# A nanobody against a helix and strand edge of an HMA domain

The target is an HMA (heavy-metal-associated) domain-containing protein from Coriobacteriia, of which this sequence may be just one domain. The binder is a 124-residue nanobody.

Target: MTVETLKVTGMHCPKCTARVEKAVGVLDGVMGVAADFEADKVELTYDGQPSTLAAVKAAIAAEDFVVEK

Starting nanobody: QVKLEESGGGLVQAGGSLRLSCAASERSESITMAAWFRQAPGAEREFVAVINLNFGKTYYADSVKGRFTISRDNAKVTVYLQMNNLKREDTAVYFCAVQKGRLLTVKEKDFDYWGQGTQVTVSS

In silico complex, binder last:
């Protein structure tokens, strides 16, 4: 079980964080997700597999938010 | 304050099964994770299993994987631990614990409310 904090910009309201949490939370290998638009962060708890992290980043980008790093 | 009550513990022969229950005093949508921990005599409390109450995702300690199943009822008020193929090393006091808020960790220190524990004793 791995905890990762992603810097994500473009989220400006609770609707934005809800979209991220729903898109990421349903992915295989994701245990939990919490998005914070005030801190430009998405906290992720997942299985630690690089493929899971890549899928998470792709899902966030698909919602038109910017994943940094 | 959320109050947690465990039940279902007892004495069972090795290879047997038990089902633990953890009932919350109230339903709260801010509760995000529910977990089982255990503490054997003279040992540190250790993680057993966790469930994300919003998405139903589960994670298990390696020592119980494939033998134990954590689950929840439809209302997210009660959390269960089905324990199959019990071994003597599973003997411990079992605690349920919950997290509130958006903190999505599985570390003991990050769980906000704890039950008082239920004894599970596995005889050979």
């Amino acid at each position: 079980m791995t905890v990762e904090t992603l810097k994500v910009t473009g989220m400006h309201c609770p609707k934005c964080t809800a979209r991220v949490e729903k898109a990421v939370g349903v992915l295989d290998g994701v245990m939990g997700v919490a998005a914070d638009f005030e801190a430009d962060k998405v906290e992720l708890t997942y299985d630690g597999q690089p493929s899971t992290l890549a899928a998470v980043k792709a899902a966030i980008a698909a919602e038109d938010f910017v994943v940094e790093k | 304050q959320v109050k947690l009550e465990e039940s279902g513990g007892g004495l069972v022969q090795a290879g047997g099964s038990l089902r633990l229950s953890c009932a919350a005093s109230e339903r709260s949508e801010s509760i995000t994770m529910a977990a089982w921990f255990r503490q054997a005599p003279g040992a540190e409390r250790e993680f057993v299993a966790v469930i994300n109450l919003n998405f139903g995702k589960t994670y298990y300690a390696d020592s119980v994987k494939g033998r134990f199943t954590i689950s929840r009822d439809n209302a997210k008020v009660t959390v269960y631990l089905q324990m199959n193929n019990l071994k003597r090393e599973d003997t411990a006091v079992y605690f349920c614990a919950v997290q509130k808020g958006r903190l999505l960790t599985v570390k003991e220190k990050d769980f906000d409310y704890w039950g008082q524990g239920t004894q599970v004793t596995v005889s050979s």

Numbering runs sequentially along each chain, with no antibody scheme. The site spans the target's helix around E21 to V26, the following loop, the strands carrying M31 to A34 and E43 to T45, and the N-terminal M1. Initially, the nanobody's CDR1 touches M31, CDR2 reaches from there to the helix end, and CDR3 lies along the strands.

Everything said here about binding comes from computed structures, not from measurements. Each variant is built on the best design so far, the incumbent, and compared with it.

## CDR3 along the strands and CDR2 beside the helix

The first variant combines I51->M and R102->H. The binder's I51 grazes target M31, while R102 lies against A34 and hydrogen-bonds to the A35 backbone. Predicted affinity is about the same, so the starting design stays. M51 still grazes M31, and H102 keeps the A34 contact without the hydrogen bond, which suggests that bond is dispensable.

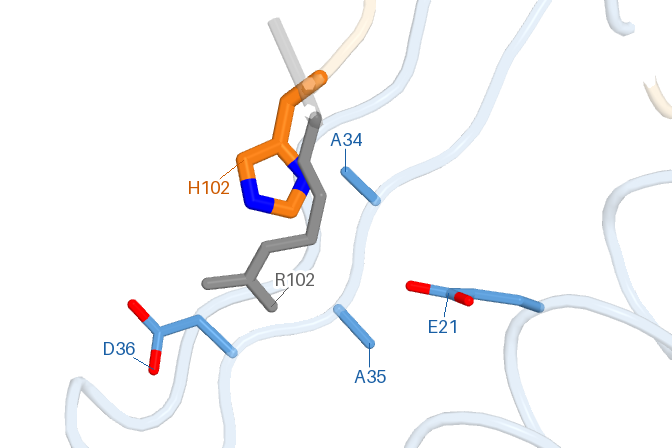
R102->H near target E21, A34, A35 and D36, with the old side chain gray, the new one orange and target residues blue. Throughout, dashed lines are the polar contacts of just the one model drawn; the text counts only contacts that most of the models share.

Next come T58->P, where the threonine brushes target M31, and V106->N, where the valine rests on target M1. The pair is predicted to destabilize the complex and is dropped. The model finds no reliable placement for the nanobody. Proline may distort the CDR2 strand, or asparagine may sit poorly against methionine.

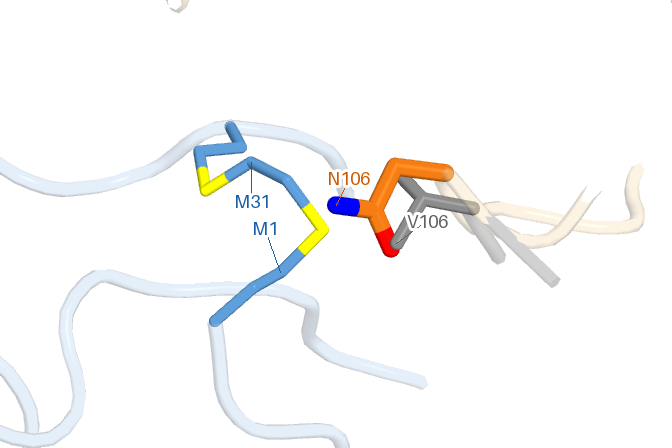
V106->N with target M1 and M31.

M33->S changes the CDR1 residue lying on target M31, and R102->M replaces the arginine beside A34 and A35. Computed binding goes down, and the incumbent stays. There is no trustworthy pose to inspect, but serine offers M31 less hydrophobic surface and methionine lacks arginine's polar tip, so either could be responsible.

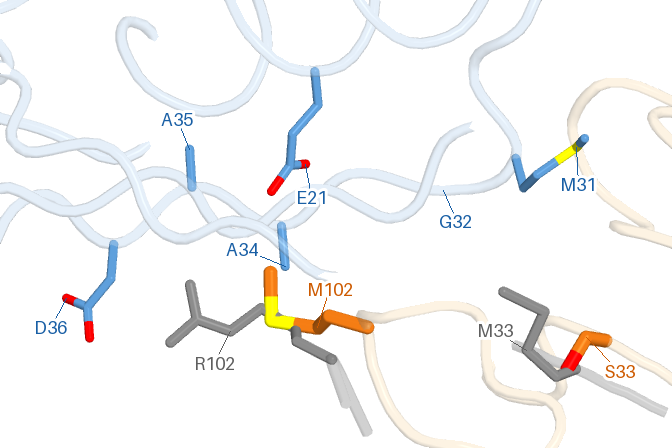
R102->M and M33->S among target E21, M31, A34 and A35.

R102->I alters that same arginine, together with T105->I at a threonine that only skims target V3. This variant is less likely to bind, by the model, and is set aside. Its docking is uncertain. A second nonpolar replacement hints that 102 needs polarity, although the companion edit again clouds the inference.

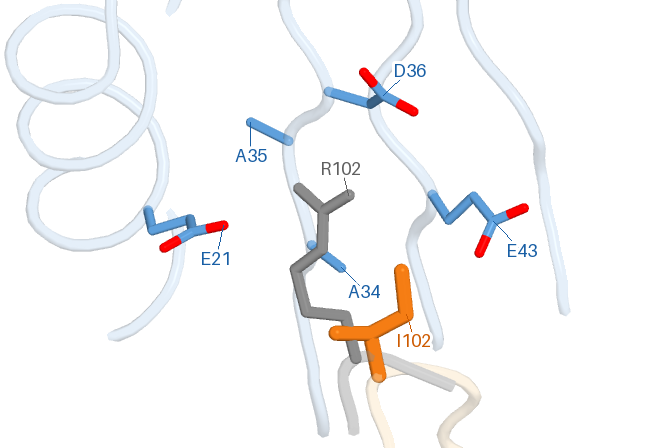
R102->I near target E21, A34, D36 and E43.

In CDR2, V50->F changes a contact with target M31, and F55->I changes the ring lying over target G25. The calculation disfavors the pair, so neither is kept. No convincing complex emerges. The new ring at 50 may crowd M31, or branched isoleucine may cover the flat surface at glycine poorly.

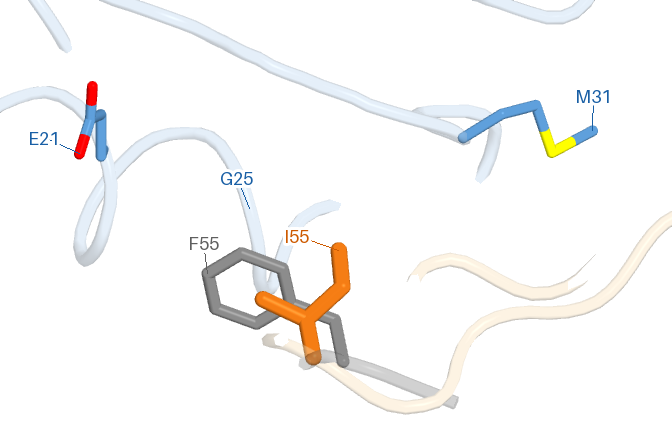
F55->I with target E21, G25 and M31.

R102->K revisits the arginine at target A34 and A35, this time with V106->T at the valine touching M1. Predicted affinity is higher, and this variant becomes the incumbent. K102 lies against A34 and E21, forms a salt bridge with E21, and makes a backbone-to-backbone hydrogen bond with V33. T106 only grazes M1. The shorter basic side chain plausibly fits better between helix and strand, though the edits are not tested separately.

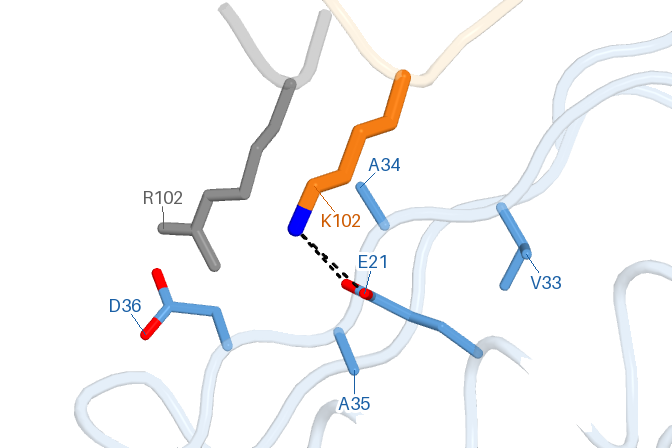
R102->K with target E21, V33, A34 and A35.

K102->M, made alone, replaces the lysine that pairs with target E21 and contacts V33 and A34. Computed binding goes down sharply, so lysine stays. The model can no longer place the nanobody with confidence. Methionine has similar reach but no charge, which points to the amino group, and probably its salt bridge, as what matters here.

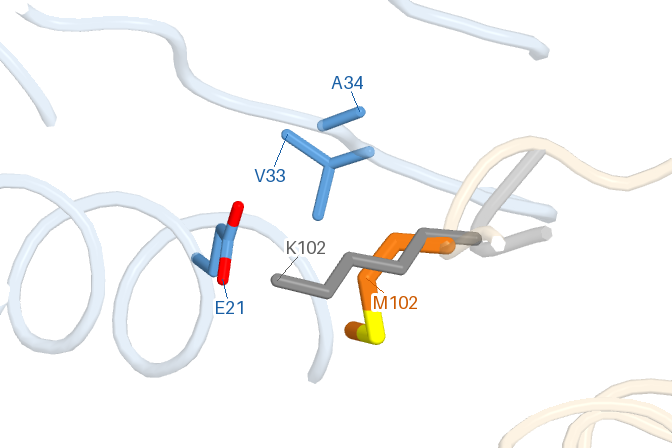
K102->M beside target E21, V33 and A34.

## The patch around M31 and the end of the helix

The next variant carries F55->L, Y59->Q and L104->F. In the incumbent, F55 covers target K22, G25 and V26, and Y59 touches M1. L104 contacts M1 and M31 while its backbone hydrogen-bonds to T45. The combination is predicted to destabilize the complex greatly and is discarded. With no dependable pose, the cause is open: two aromatic contacts are altered, and a ring at 104 may be too bulky.

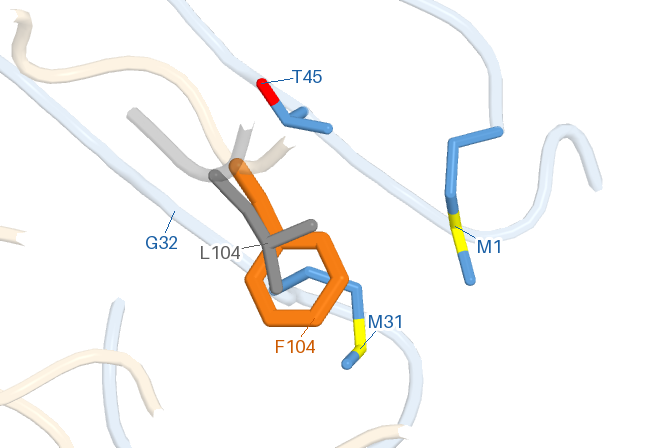
L104->F near target M1, M31, G32 and T45.

T32->N, M33->F and L104->A come together. The binder's T32 has no stable contact, M33 now only brushes target M31, and L104 sits at M1, M31 and T45. The calculation favors this variant, and all three edits carry forward. N32 remains out of contact, F33 rests against M31, and A104 preserves the leucine's contacts, including the backbone bond. Binder K57 trades its hydrogen bonds to the G25 and V30 backbone for one to V26 and a salt bridge with D28. More bulk at 33 and less at 104 may cradle M31 better, but no single edit can take the credit.

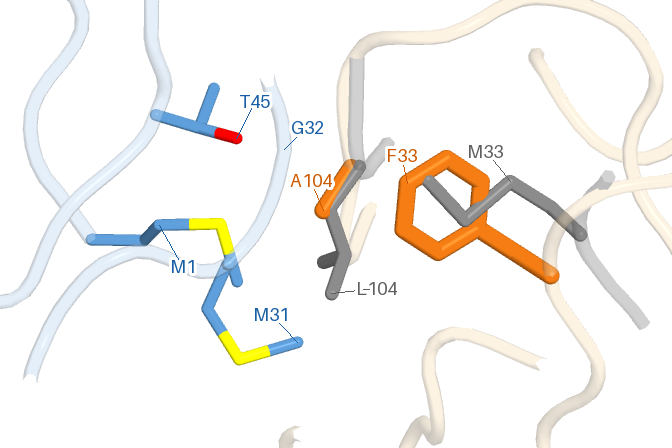
L104->A and M33->F around target M1, M31, G32 and T45.

Y59->V shortens a side chain that now touches both target M1 and M31. Computed binding hardly moves, and tyrosine is retained. V59 keeps only the M31 contact, and the salt bridge between K57 and D28 disappears. Neither that bridge nor the ring's reach to M1 seems essential.

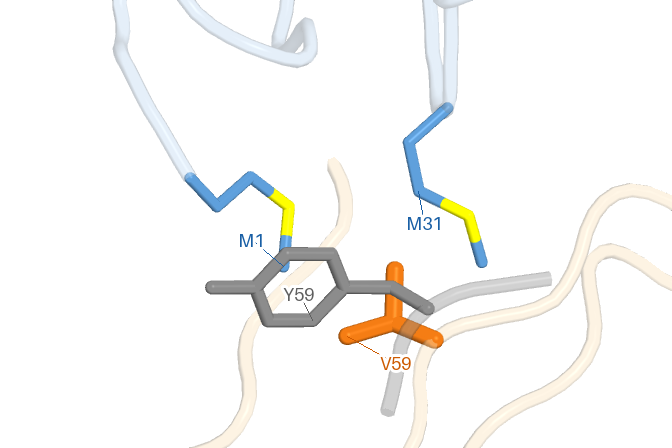
Y59->V with target M1 and M31.

F33->K changes the ring on target M31, while F55->Y changes the one on K22, G25 and V26. By the model, the variant is much less likely to bind, and the incumbent stands. No credible pose results. A charge against methionine is a plausible liability, and the added hydroxyl may find neither room nor a partner on the helix.

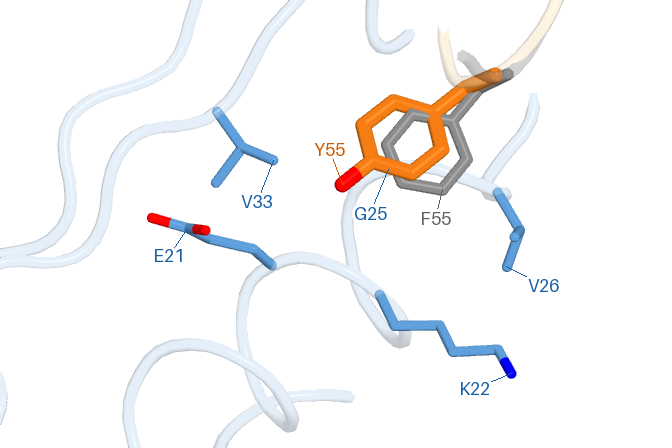
F55->Y, with the variant laid onto the earlier design's pose, near target K22, G25 and V26.

F55->L now appears alone, at the same contact with target K22, G25 and V26. Predicted affinity is lower, so phenylalanine stays. Leucine touches only G25, while K57 regains its bonds to the G25 and V30 backbone and loses D28. Glycine has no side chain and leaves a shallow hollow in the helix, which a broad ring probably spans better than leucine can.

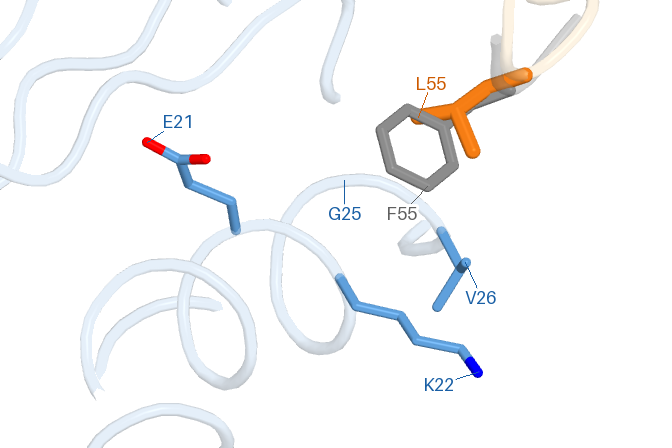
F55->L against target E21, K22, G25 and V26.

K57->D is paired with Y59->I. The lysine contacts target V26 and M31, hydrogen-bonds to the V26 backbone and pairs with D28, while the tyrosine touches M1 and M31. Computed binding goes down steeply, and both edits are dropped. I59 keeps the tyrosine's contacts, but D57 retains only M31. Since valine is tolerated at 59, aspartate is the likelier cause. It cannot donate hydrogen bonds to the carbonyls at the helix end, and it brings negative charge near D28.

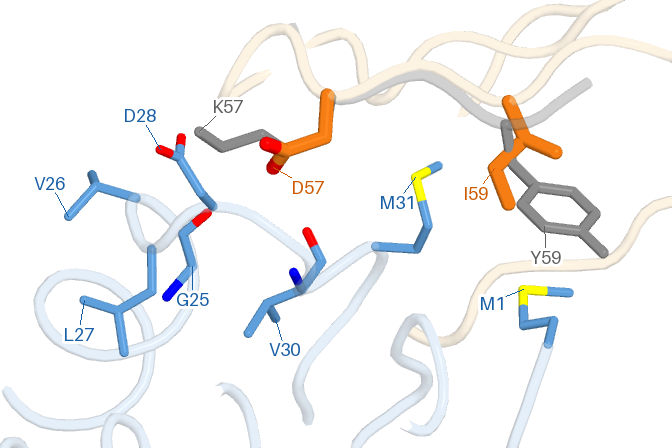
K57->D and Y59->I with target M1, G25, V26, D28 and M31.

## Loop positions around the interface

G101->N and E108->P alter CDR3 residues that make no lasting contact with the target. They are predicted to stabilize the complex, and this variant takes over as the incumbent. Neither new residue forms a steady contact, though K57 gains a bond to the G25 backbone and loses the D28 bridge. Replacing a glycine and adding a proline could stiffen the loop, but the contacts do not establish this.

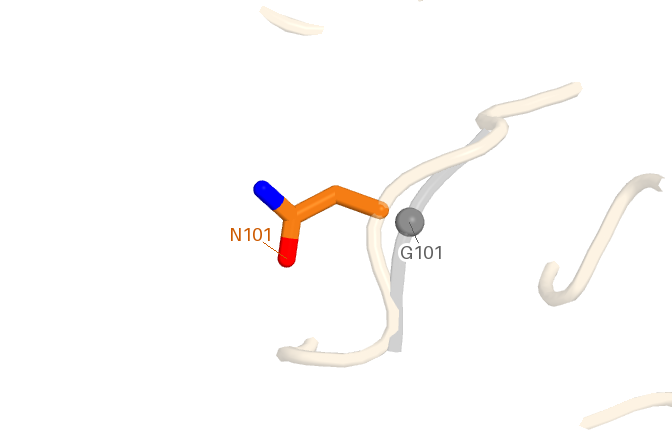
G101->N, with no target residue close enough to be drawn.

Q99->R changes another CDR3 residue without a stable target contact. The variant is more likely to bind, by the model, so arginine joins the incumbent. R99 has no steady partner on the target either. The effect may be on loop shape or overall charge, as the contacts offer no explanation.

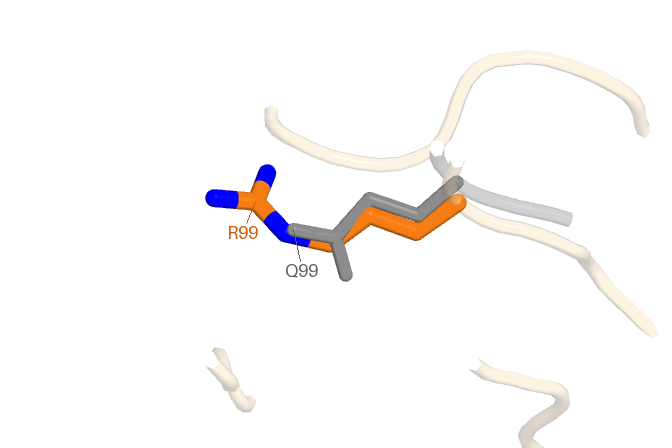
Q99->R, with no target residue near enough to show.

G56->D falls between the binder's F55 and K57, at a glycine with no persistent target contact. Predicted affinity is essentially unchanged, and the edit is not kept. D56 also stays clear of the target, while K57 adds a bond to the V30 backbone. Aspartate seems tolerable here because it does not engage the target.

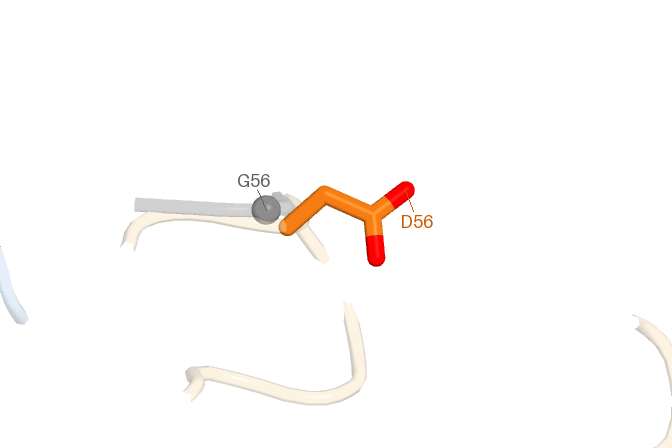
G56->D, with no target residue within drawing range.

I31->L changes a CDR1 residue with no regular contact, and T105->D replaces a threonine that now skims target M1. The pair is disfavored by the calculation, leaving the incumbent in place. Neither new residue holds a contact. Losing so light a touch explains little, and either edit might disturb its own loop.

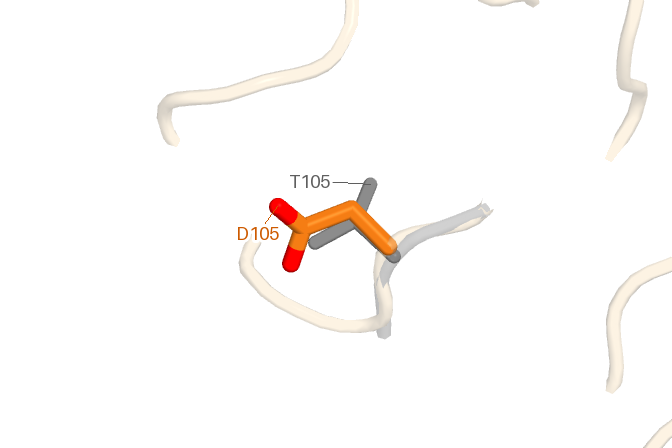
T105->D, with no target residue close enough to appear.

K107->E reverses the charge of a CDR3 residue that does not steadily touch the target. Computed binding stays about level, and lysine remains. E107 makes no stable contact either, so charge at this position appears to matter little.

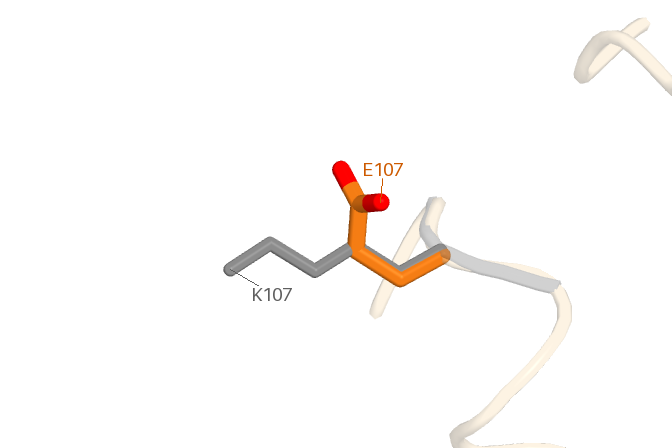
K107->E, with no target residue near enough to be drawn.

## The resulting complex

The best design is the incumbent established by Q99->R, which also carries T32->N, M33->F, G101->N, R102->K, L104->A, V106->T and E108->P. Its predicted affinity is far higher than the starting nanobody's, and its interface is modelled with confidence.

Final nanobody: QVKLEESGGGLVQAGGSLRLSCAASERSESINFAAWFRQAPGAEREFVAVINLNFGKTYYADSVKGRFTISRDNAKVTVYLQMNNLKREDTAVYFCAVRKNKLATTKPKDFDYWGQGTQVTVSS

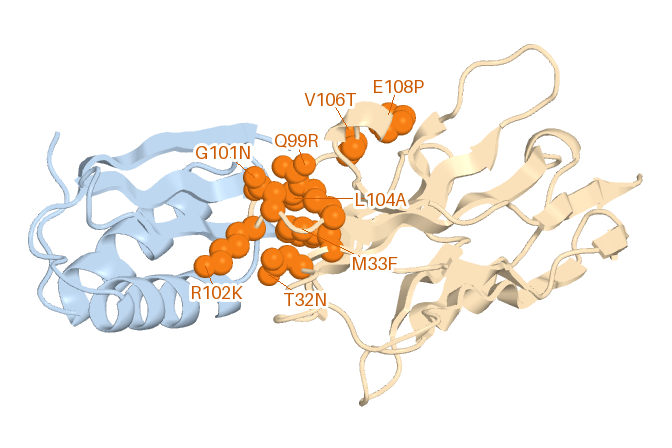
The whole final complex, with the target pale blue, the binder pale orange and the side chains that differ from the start as orange spheres.

## What the target wants

The predictions favor a hydrophobic enclosure for target M31, with polar anchors on either side. The binder's F33, Y59 and A104 surround that methionine, while N52 hydrogen-bonds to its backbone. Valine also serves at 59, and alanine suffices at 104, whose bond to T45 comes from the main chain. L103 lies across target V33, A34, E43 and L44, although neither it nor N52 is varied.

On the helix, the calculations prefer phenylalanine at 55 to cover K22, G25 and V26. One anchor is K57, donating hydrogen bonds to the backbone of G25, V26 and L27, with its D28 salt bridge apparently optional. The other is K102, pairing with E21 while its backbone bonds to V33. Away from the contacts, the model favors R99 and the combination of N101 with P108, for reasons that remain unclear.

The clearest things to avoid, by these predictions, are a nonpolar residue at 102 and leucine in place of the ring at 55. An acid at 57, a small polar or charged residue at 33 and a bulky ring at 104 also look unfavorable, though each is seen only alongside other edits.